How does a small helical protein get a grip on a surface that mixes hydrophobic side chains, exposed backbone and charged loops? That was the problem posed by this site on an IrrE N-terminal-like domain-containing protein, where any polar group a binder covers has to give up some of its water. Every structure and binding outcome here is a computational prediction, and none came from an assay.

The target sequence: MNIPLRVRNLVARHDTSDPYRIAKELNCSVYFLDLPSTVNGFWKRTLRRRTIAINKNLPEWQQAAVLCHELGHIVCHGRYTAFSMRNVSYSNTRIEREADEFATYLMAYRYNLDEYYVSQFLSEGWRT

The starting design, a 64-residue minibinder: EETREEMALRLFDLSIEYLDELGEDFSDKEISDIIDGVLAHFFQNGIEFTRENVREFIRDFLAQ

Folding the sequences together gives this model.
């Protein structure tokens, strides 16, 4: 999958790189919750909407990176339920790498950040 | 043998399910506050994670 192209097309389609605005345009509700310290966030499709939960205890830029990761699932993997994807070992590994790549590229685009620094946070946050 | 992560997800699901059934126009802030209340209540008190217990808590929360 060409993730950088997917990000560029998303930004062009919505005329913004702001992940919070993109989530709103995709009809996602975003909730900031006091989650366990081992949980950065998750997304879920309910009966009426897509919902994204973000751990409110993270620093703001890390909350944005988590949001971008969950948007990566919604944009790139929307044919699968996000919950059931964790039950397929090989598929889950590839799907998580694609979501991390999406988040890395969108964060770098949005905040003019070095892709290396964003990639380091995401790899540490999801690997442990 | 449910992890804390799985517990948080399940409490979130049950809470969103009930809030959607109520059909009221809650703000994102209100929904976040309610779900944080559910998470705190159930994690701190070791209460059985049932649909009815979550619904009862939310009803009581909203009655305040």

On the binder's first helix, R4, E5 and A8 met the target loop around P36, T38 and V39, while L9, F12 and I16 covered a patch that included target Y31, L33 and F42. Binder D13 formed a salt bridge with target K44, and binder D20 paired with target R48 and R49. From the second helix, D28 and I31 lay against target Y31, I35 and D36 against target L33, and F43 against target P36.

Trial 1 made the swap D28→Y in the second helix, where the aspartate had rested against target Y31. The prediction was a far worse binder than the start, with no reliable placement on the target. That left no new contacts to interpret, though a bulky ring may simply not have fitted beside the target's tyrosine.

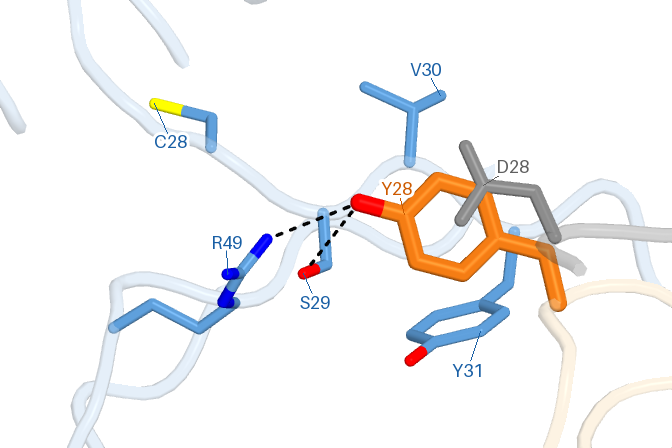
D28→Y near target S29, V30 and Y31, with the old side chain in gray, the new one in orange and target residues in blue. Throughout, dashed lines are the polar contacts of just the one model drawn; the text follows the consensus of the predictions, so the two can differ.

Trial 2 tried I35→F, replacing a second-helix isoleucine that sat on target L33. This variant was predicted to engage the target far less tightly than the start, and its bound arrangement was uncertain. Both side chains are hydrophobic, so the likely trouble was the size and rigid shape of the ring.

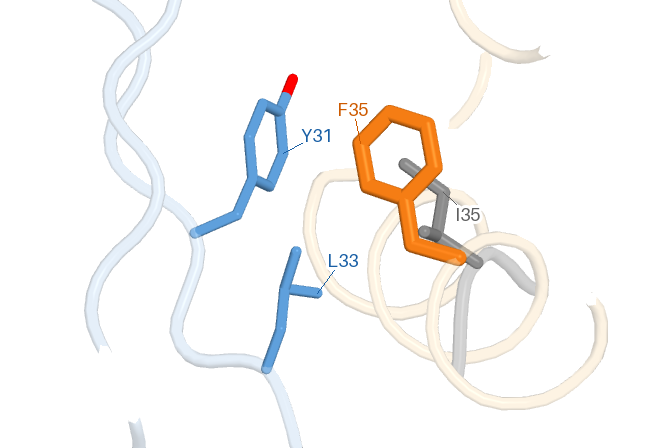
I35→F beside target Y31 and L33.

Trial 3 was L39→K, at a second-helix leucine that only grazed target L33, D34 and L35. Judged against the start, the swap greatly diminished predicted binding, and no dependable complex emerged. Even a lightly touching leucine may be sheltered enough to make a charge costly there.

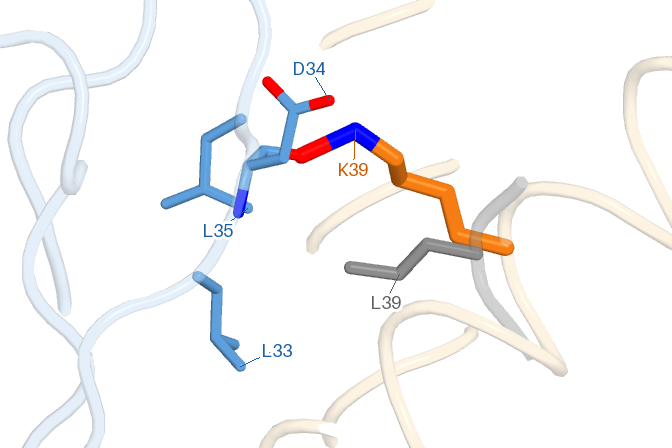
L39→K beside target L33, D34 and L35.

In trial 4, L19→E changed a first-helix residue that had no consistent contact with the target. The modelled interaction lost a great deal of strength against the start, and the binder could not be placed with confidence. Direct contacts do not explain this, but the leucine may have helped hold the binder's own helices together.

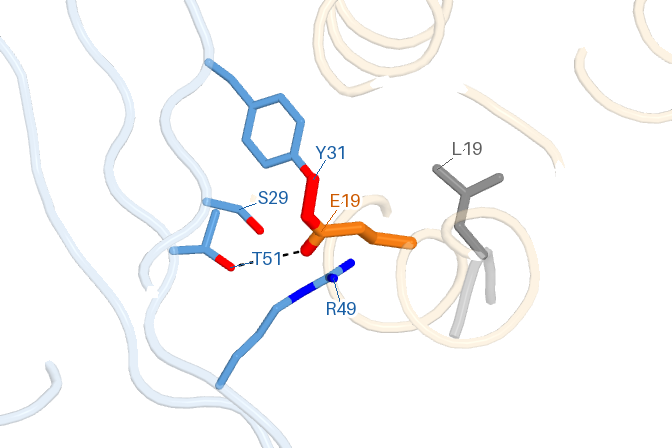
L19→E with target S29, Y31, R49 and T51.

Trial 5 introduced S32→Y in the second helix, where the serine had brushed target Y31, F32 and L33. The computed result was a far worse binder, without a trustworthy bound structure. A small residue facing a strand can allow a close approach that tyrosine would probably obstruct.

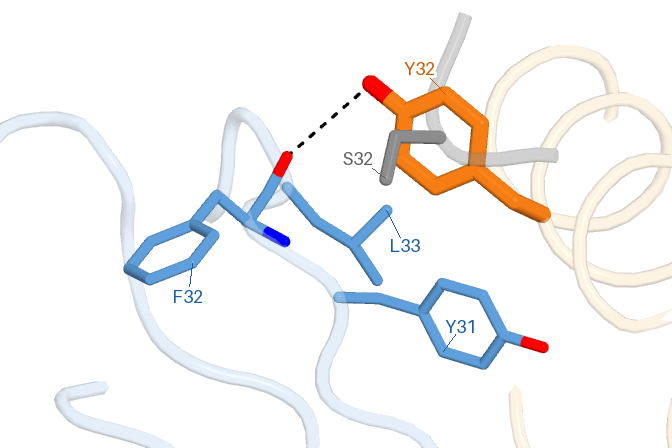
S32→Y next to target Y31, F32 and L33.

Trial 6 made I31→L, at a second-helix position that leaned on target Y31. The leucine variant was predicted to hold the target far less tightly than the start, and its docking was unresolved. Since these residues are isomers, the position of the branch presumably mattered more than size.

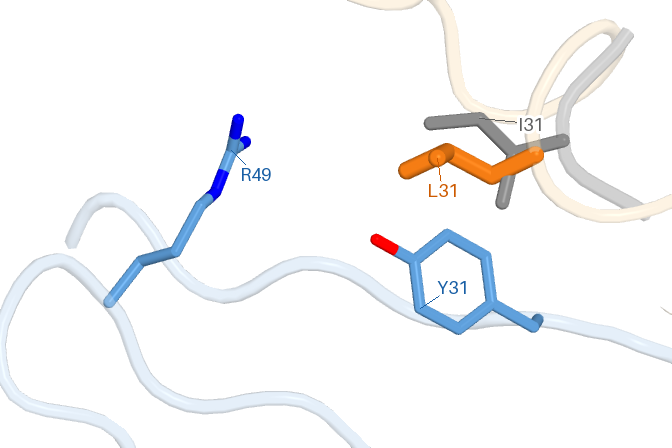
I31→L with target Y31 and R49.

Trial 7 shortened a first-helix side chain with I16→V, where isoleucine had touched target Y31 and T46. Compared with the start, still the best design so far, the swap diminished predicted binding. Valine kept T46 but lost Y31, which suggests it was too short to span them. Binder D20 also lost its salt bridge to target R49, and binder D36 its packing against target D34.

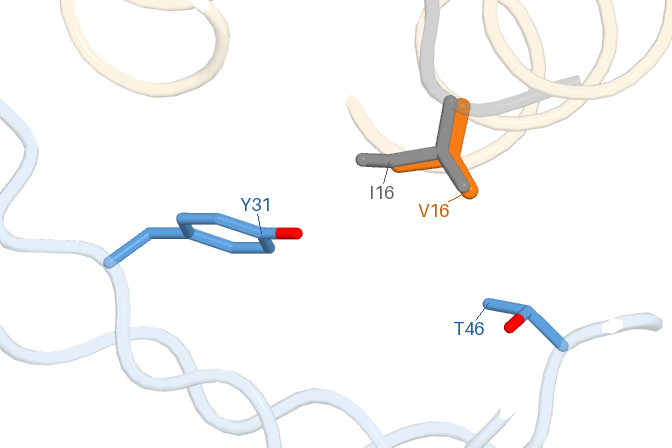
I16→V beside target Y31 and T46.

Trial 8 replaced the same isoleucine, with its contacts to target Y31 and T46, through I16→M. The modelled interaction gained greatly in strength over the start, and this became the best design so far. Methionine kept those contacts and also reached target R49. Nearby, binder D20 gained hydrogen bonds to target T46 and the L47 backbone and settled against L47, although binder D36 stopped packing against target D34. The longer, flexible, nonpolar chain probably filled this space better and helped seat the target loop.

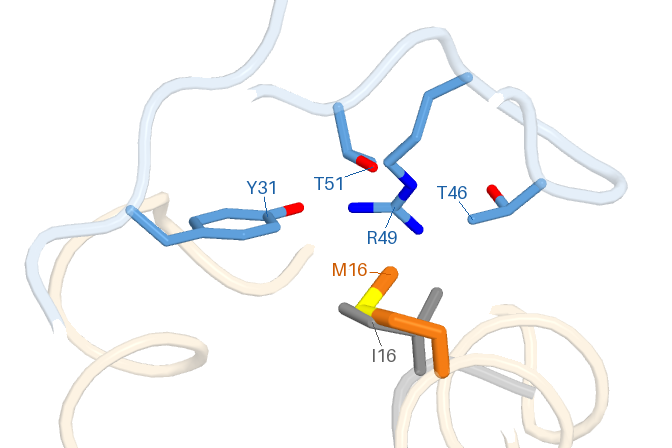
I16→M among target Y31, T46, R49 and T51.

Trial 9 added D36→N to the M16 design. This second-helix aspartate had touched target L33, hydrogen-bonded to the backbone of target D34 and formed a salt bridge with target K56. The prediction was a better binder, so the design with M16 and N36 became the best so far. Asparagine gave up the salt bridge, kept the other contacts and added a hydrogen bond to the target F32 backbone, while binder D28 gained one to the target V30 backbone. An amide can both donate and accept hydrogen bonds, which likely suited the exposed backbone better than a carboxylate did.

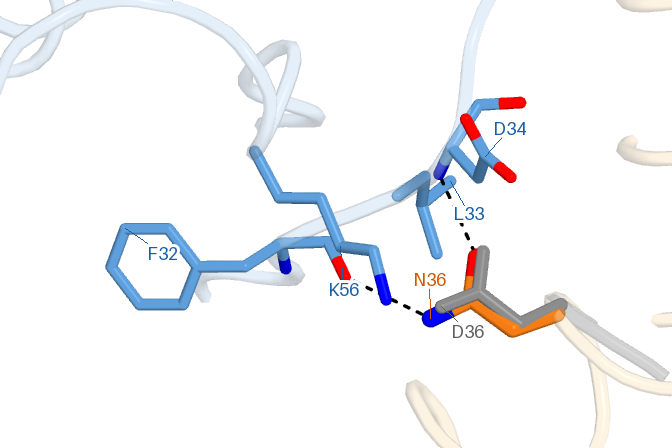
D36→N with target F32, L33, D34 and K56.

Trial 10 tried N36→M, replacing the residue that bonded to the backbone of target F32 and D34 and rested on L33. This binder was expected to engage far less tightly than the best design so far, and it found no convincing position on the target. Methionine cannot reproduce the amide's hydrogen bonds, a plausible reason for the loss.

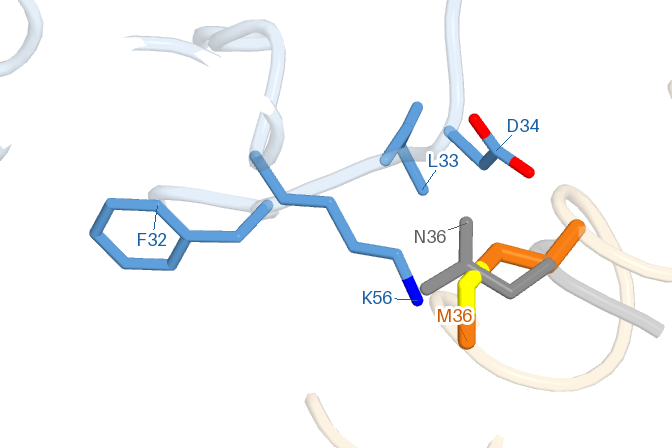
N36→M with target F32, L33, D34 and K56.

Trial 11 made F12→H in the first helix, where phenylalanine had nestled among target Y31, L33, F42 and K44. Judged against the best design so far, the swap sharply reduced predicted binding. Histidine retained F42 and K44 but lost Y31 and L33, and binder D28 lost its bond to the target V30 backbone. The smaller, more polar ring apparently covered this hydrophobic patch poorly.

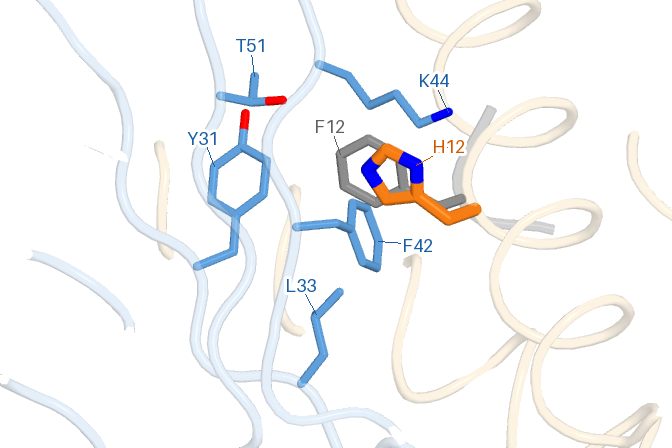
F12→H among target Y31, L33, F42 and K44.

Trial 12 was S32→I, at a serine that now hydrogen-bonded to the backbone of target F32. The computed interaction lost strength against the best design so far. Isoleucine traded that bond for packing against target Y31. Contacts appeared elsewhere, including a hydrogen bond from binder D28 to target Y31, but binder E5 and A8 let go of target T38 and P36, respectively. As with tyrosine, extra bulk here may have disturbed how the binder sat.

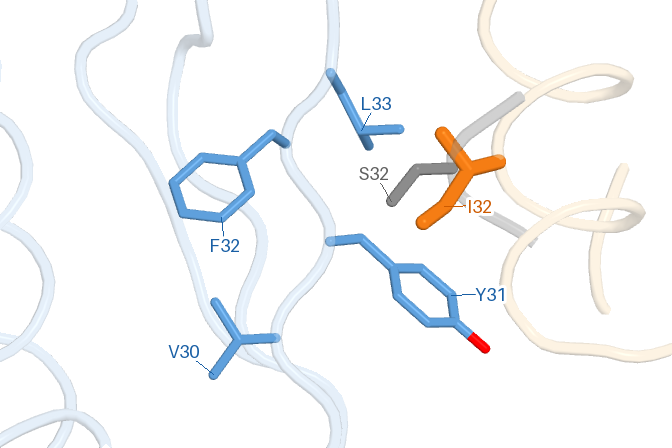
S32→I next to target V30, Y31, F32 and L33.

Trial 13 introduced M16→R, where methionine had lain against target Y31, T46 and R49. The predicted outcome was a worse binder. Arginine only skimmed Y31, and binder D20 lost its hydrogen bond to target T46 and its contacts with target L47. Length alone was evidently not enough, and a positive charge near target R49 was probably unwelcome.

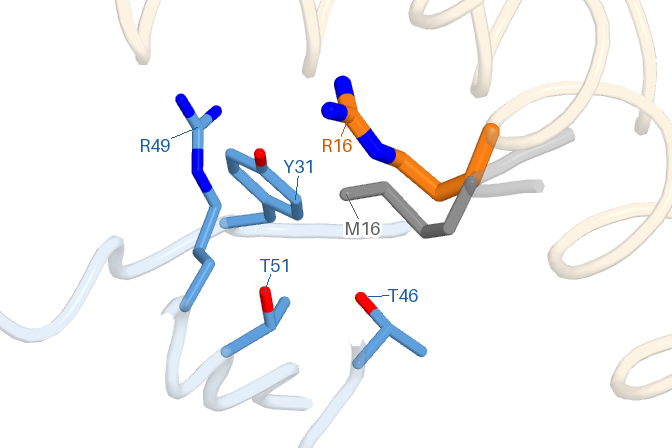
M16→R among target Y31, T46, R49 and T51.

In trial 14, F12→Y added a hydroxyl to the ring that contacted target Y31, L33, F42 and K44. The variant was predicted to bind about as tightly as the best design so far, so F12 stayed. Tyrosine preserved the packing and added a hydrogen bond to target T51. That bond may only have repaid the cost of taking the hydroxyl out of water.

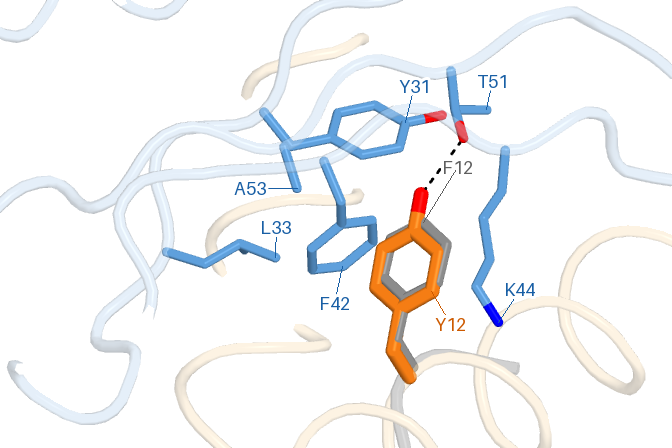
F12→Y among target Y31, L33, F42, K44 and T51.

Trial 15 made E5→S early in the first helix, where glutamate had hydrogen-bonded to target T38 and touched both T38 and V39. Relative to the best design so far, the swap left predicted binding about the same and was not carried forward. Serine kept the hydrogen bond without the packing, suggesting that the packing contributed little. Elsewhere, a backbone hydrogen bond with target R48 shifted from binder E24 to binder D20.

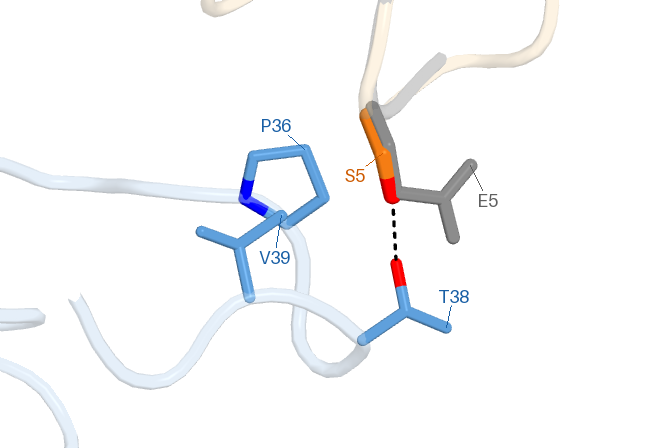
E5→S beside target P36, T38 and V39.

Trial 16 repeated I31→L, now alongside M16 and N36, with the isoleucine still resting on target Y31. The modelled interaction lost much of its strength against the best design so far. Leucine still touched Y31, and binder I35 and F43 picked up target Y31 and P36, respectively. However, binder E5 lost target T38 and binder D28 lost the target V30 backbone. The altered branching may have nudged the whole binder, though these contact changes hardly account for so large a drop.

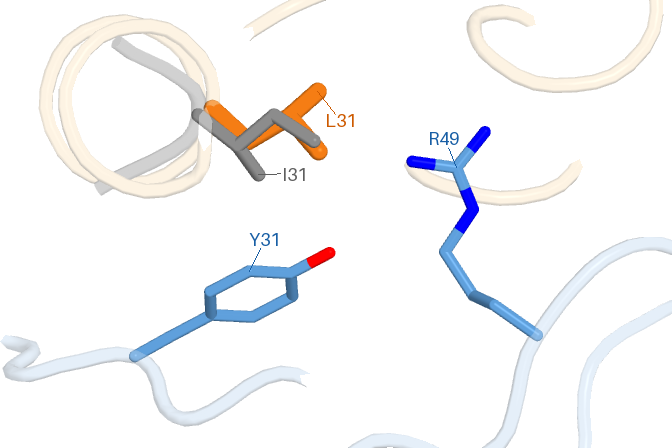
I31→L in the M16 and N36 design, with target Y31 and R49.

Trial 17 tried D20→M in the first helix. The aspartate had hydrogen-bonded to target T46 and the backbone of target L47 and R48, packed against L47 and R48, and formed a salt bridge with target R49. The prediction was a worse binder. Methionine made only glancing contact with R48, and binder M16, E24 and D28 lost their links to target T46, R48 and V30, respectively. The carboxylate had probably anchored the loop.

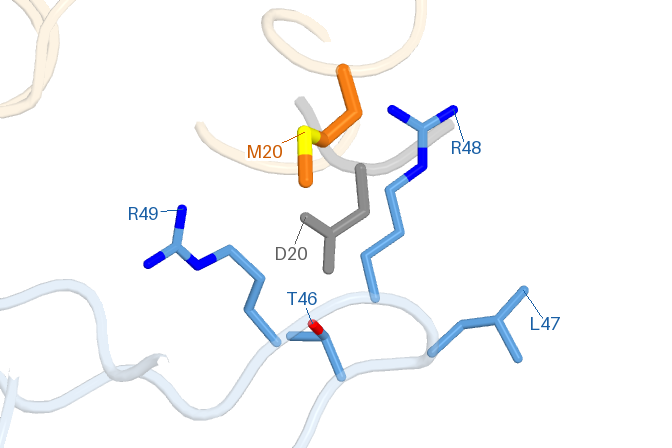
D20→M beside target T46, L47, R48 and R49.

Trial 18 made I31→V, trimming the side chain that lay on target Y31. This binder was expected to engage about as tightly as the best design so far, and I31 was retained. Valine kept the Y31 contact, although binder E24 lost its backbone hydrogen bond with target R48. Valine and isoleucine both branch at the beta carbon, which may explain why valine was tolerated and leucine was not.

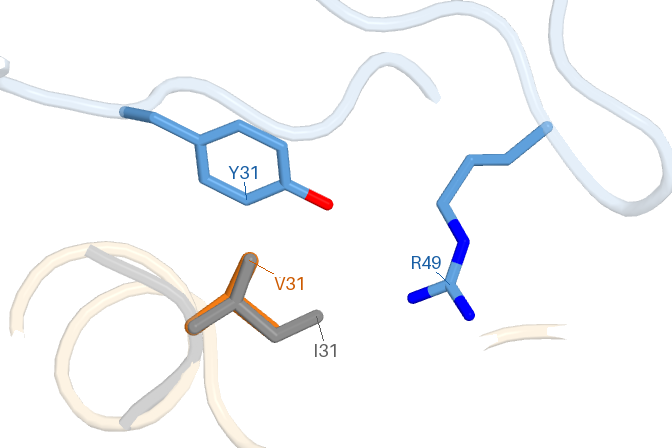
I31→V with target Y31 and R49.

Trial 19 was D20→F, again replacing the aspartate that engaged the target loop from T46 to R49. Judged against the best design so far, the swap diminished predicted binding. Phenylalanine lay against target R48 but made none of the polar contacts. Binder L9 gained target F83, while binder M16, E24 and D28 lost the same links as with D20→M. Hydrophobic contact seemingly could not replace the aspartate's charge and hydrogen bonds.

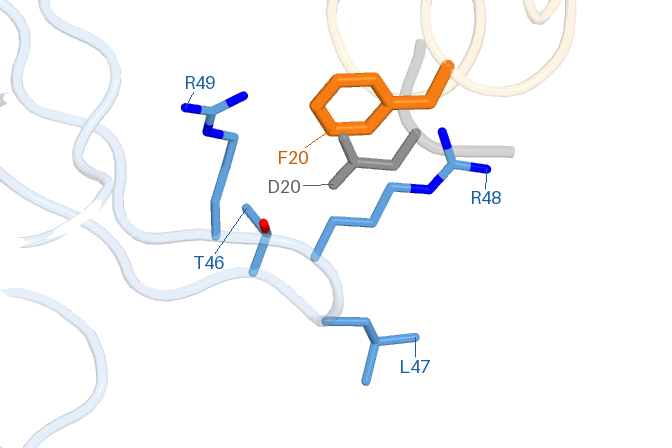
D20→F beside target T46, L47, R48 and R49.

The best design overall came from trial 9 and carried I16→M and D36→N. It was predicted to bind far better than the start, with a confidently modelled interface.

Its sequence: EETREEMALRLFDLSMEYLDELGEDFSDKEISDIINGVLAHFFQNGIEFTRENVREFIRDFLAQ

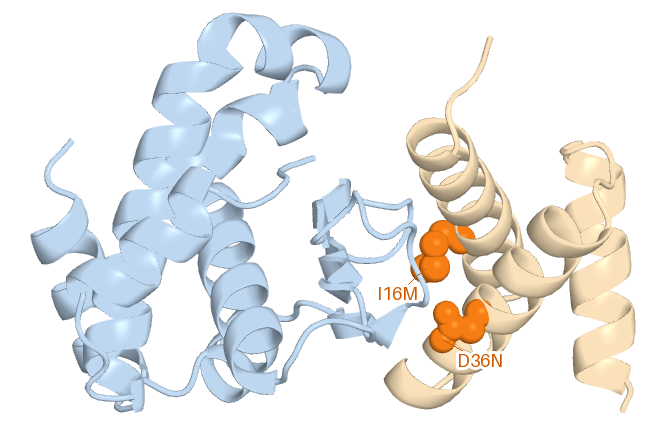
The whole final complex, with the target in pale blue, the binder in pale orange and the side chains from I16→M and D36→N as orange spheres.

Taken together, the predictions favored a closely fitted hydrophobic center over target Y31, L33 and F42. On the binder, that meant phenylalanine or tyrosine at 12, the long, uncharged methionine at 16, beta-branched isoleucine or valine at 31, and isoleucine at 35. Binder L9 and D13 also contacted target F42 and K44, respectively, but were never varied.

Around that center, the predictions favored compact polar side chains able to bond to the target's backbone: aspartate at 20 for the arginine-bearing loop, and aspartate at 28, serine at 32 and asparagine at 36 along the target stretch from V30 to D34. Binder position 5 accepted either glutamate or serine. They disfavored added bulk at binder positions 28, 32 and 35, leucine at 31, histidine at 12, valine or arginine at 16, nonpolar replacements at 20 and 36, and the charges tried in place of L19 and L39, however little those leucines touched the target.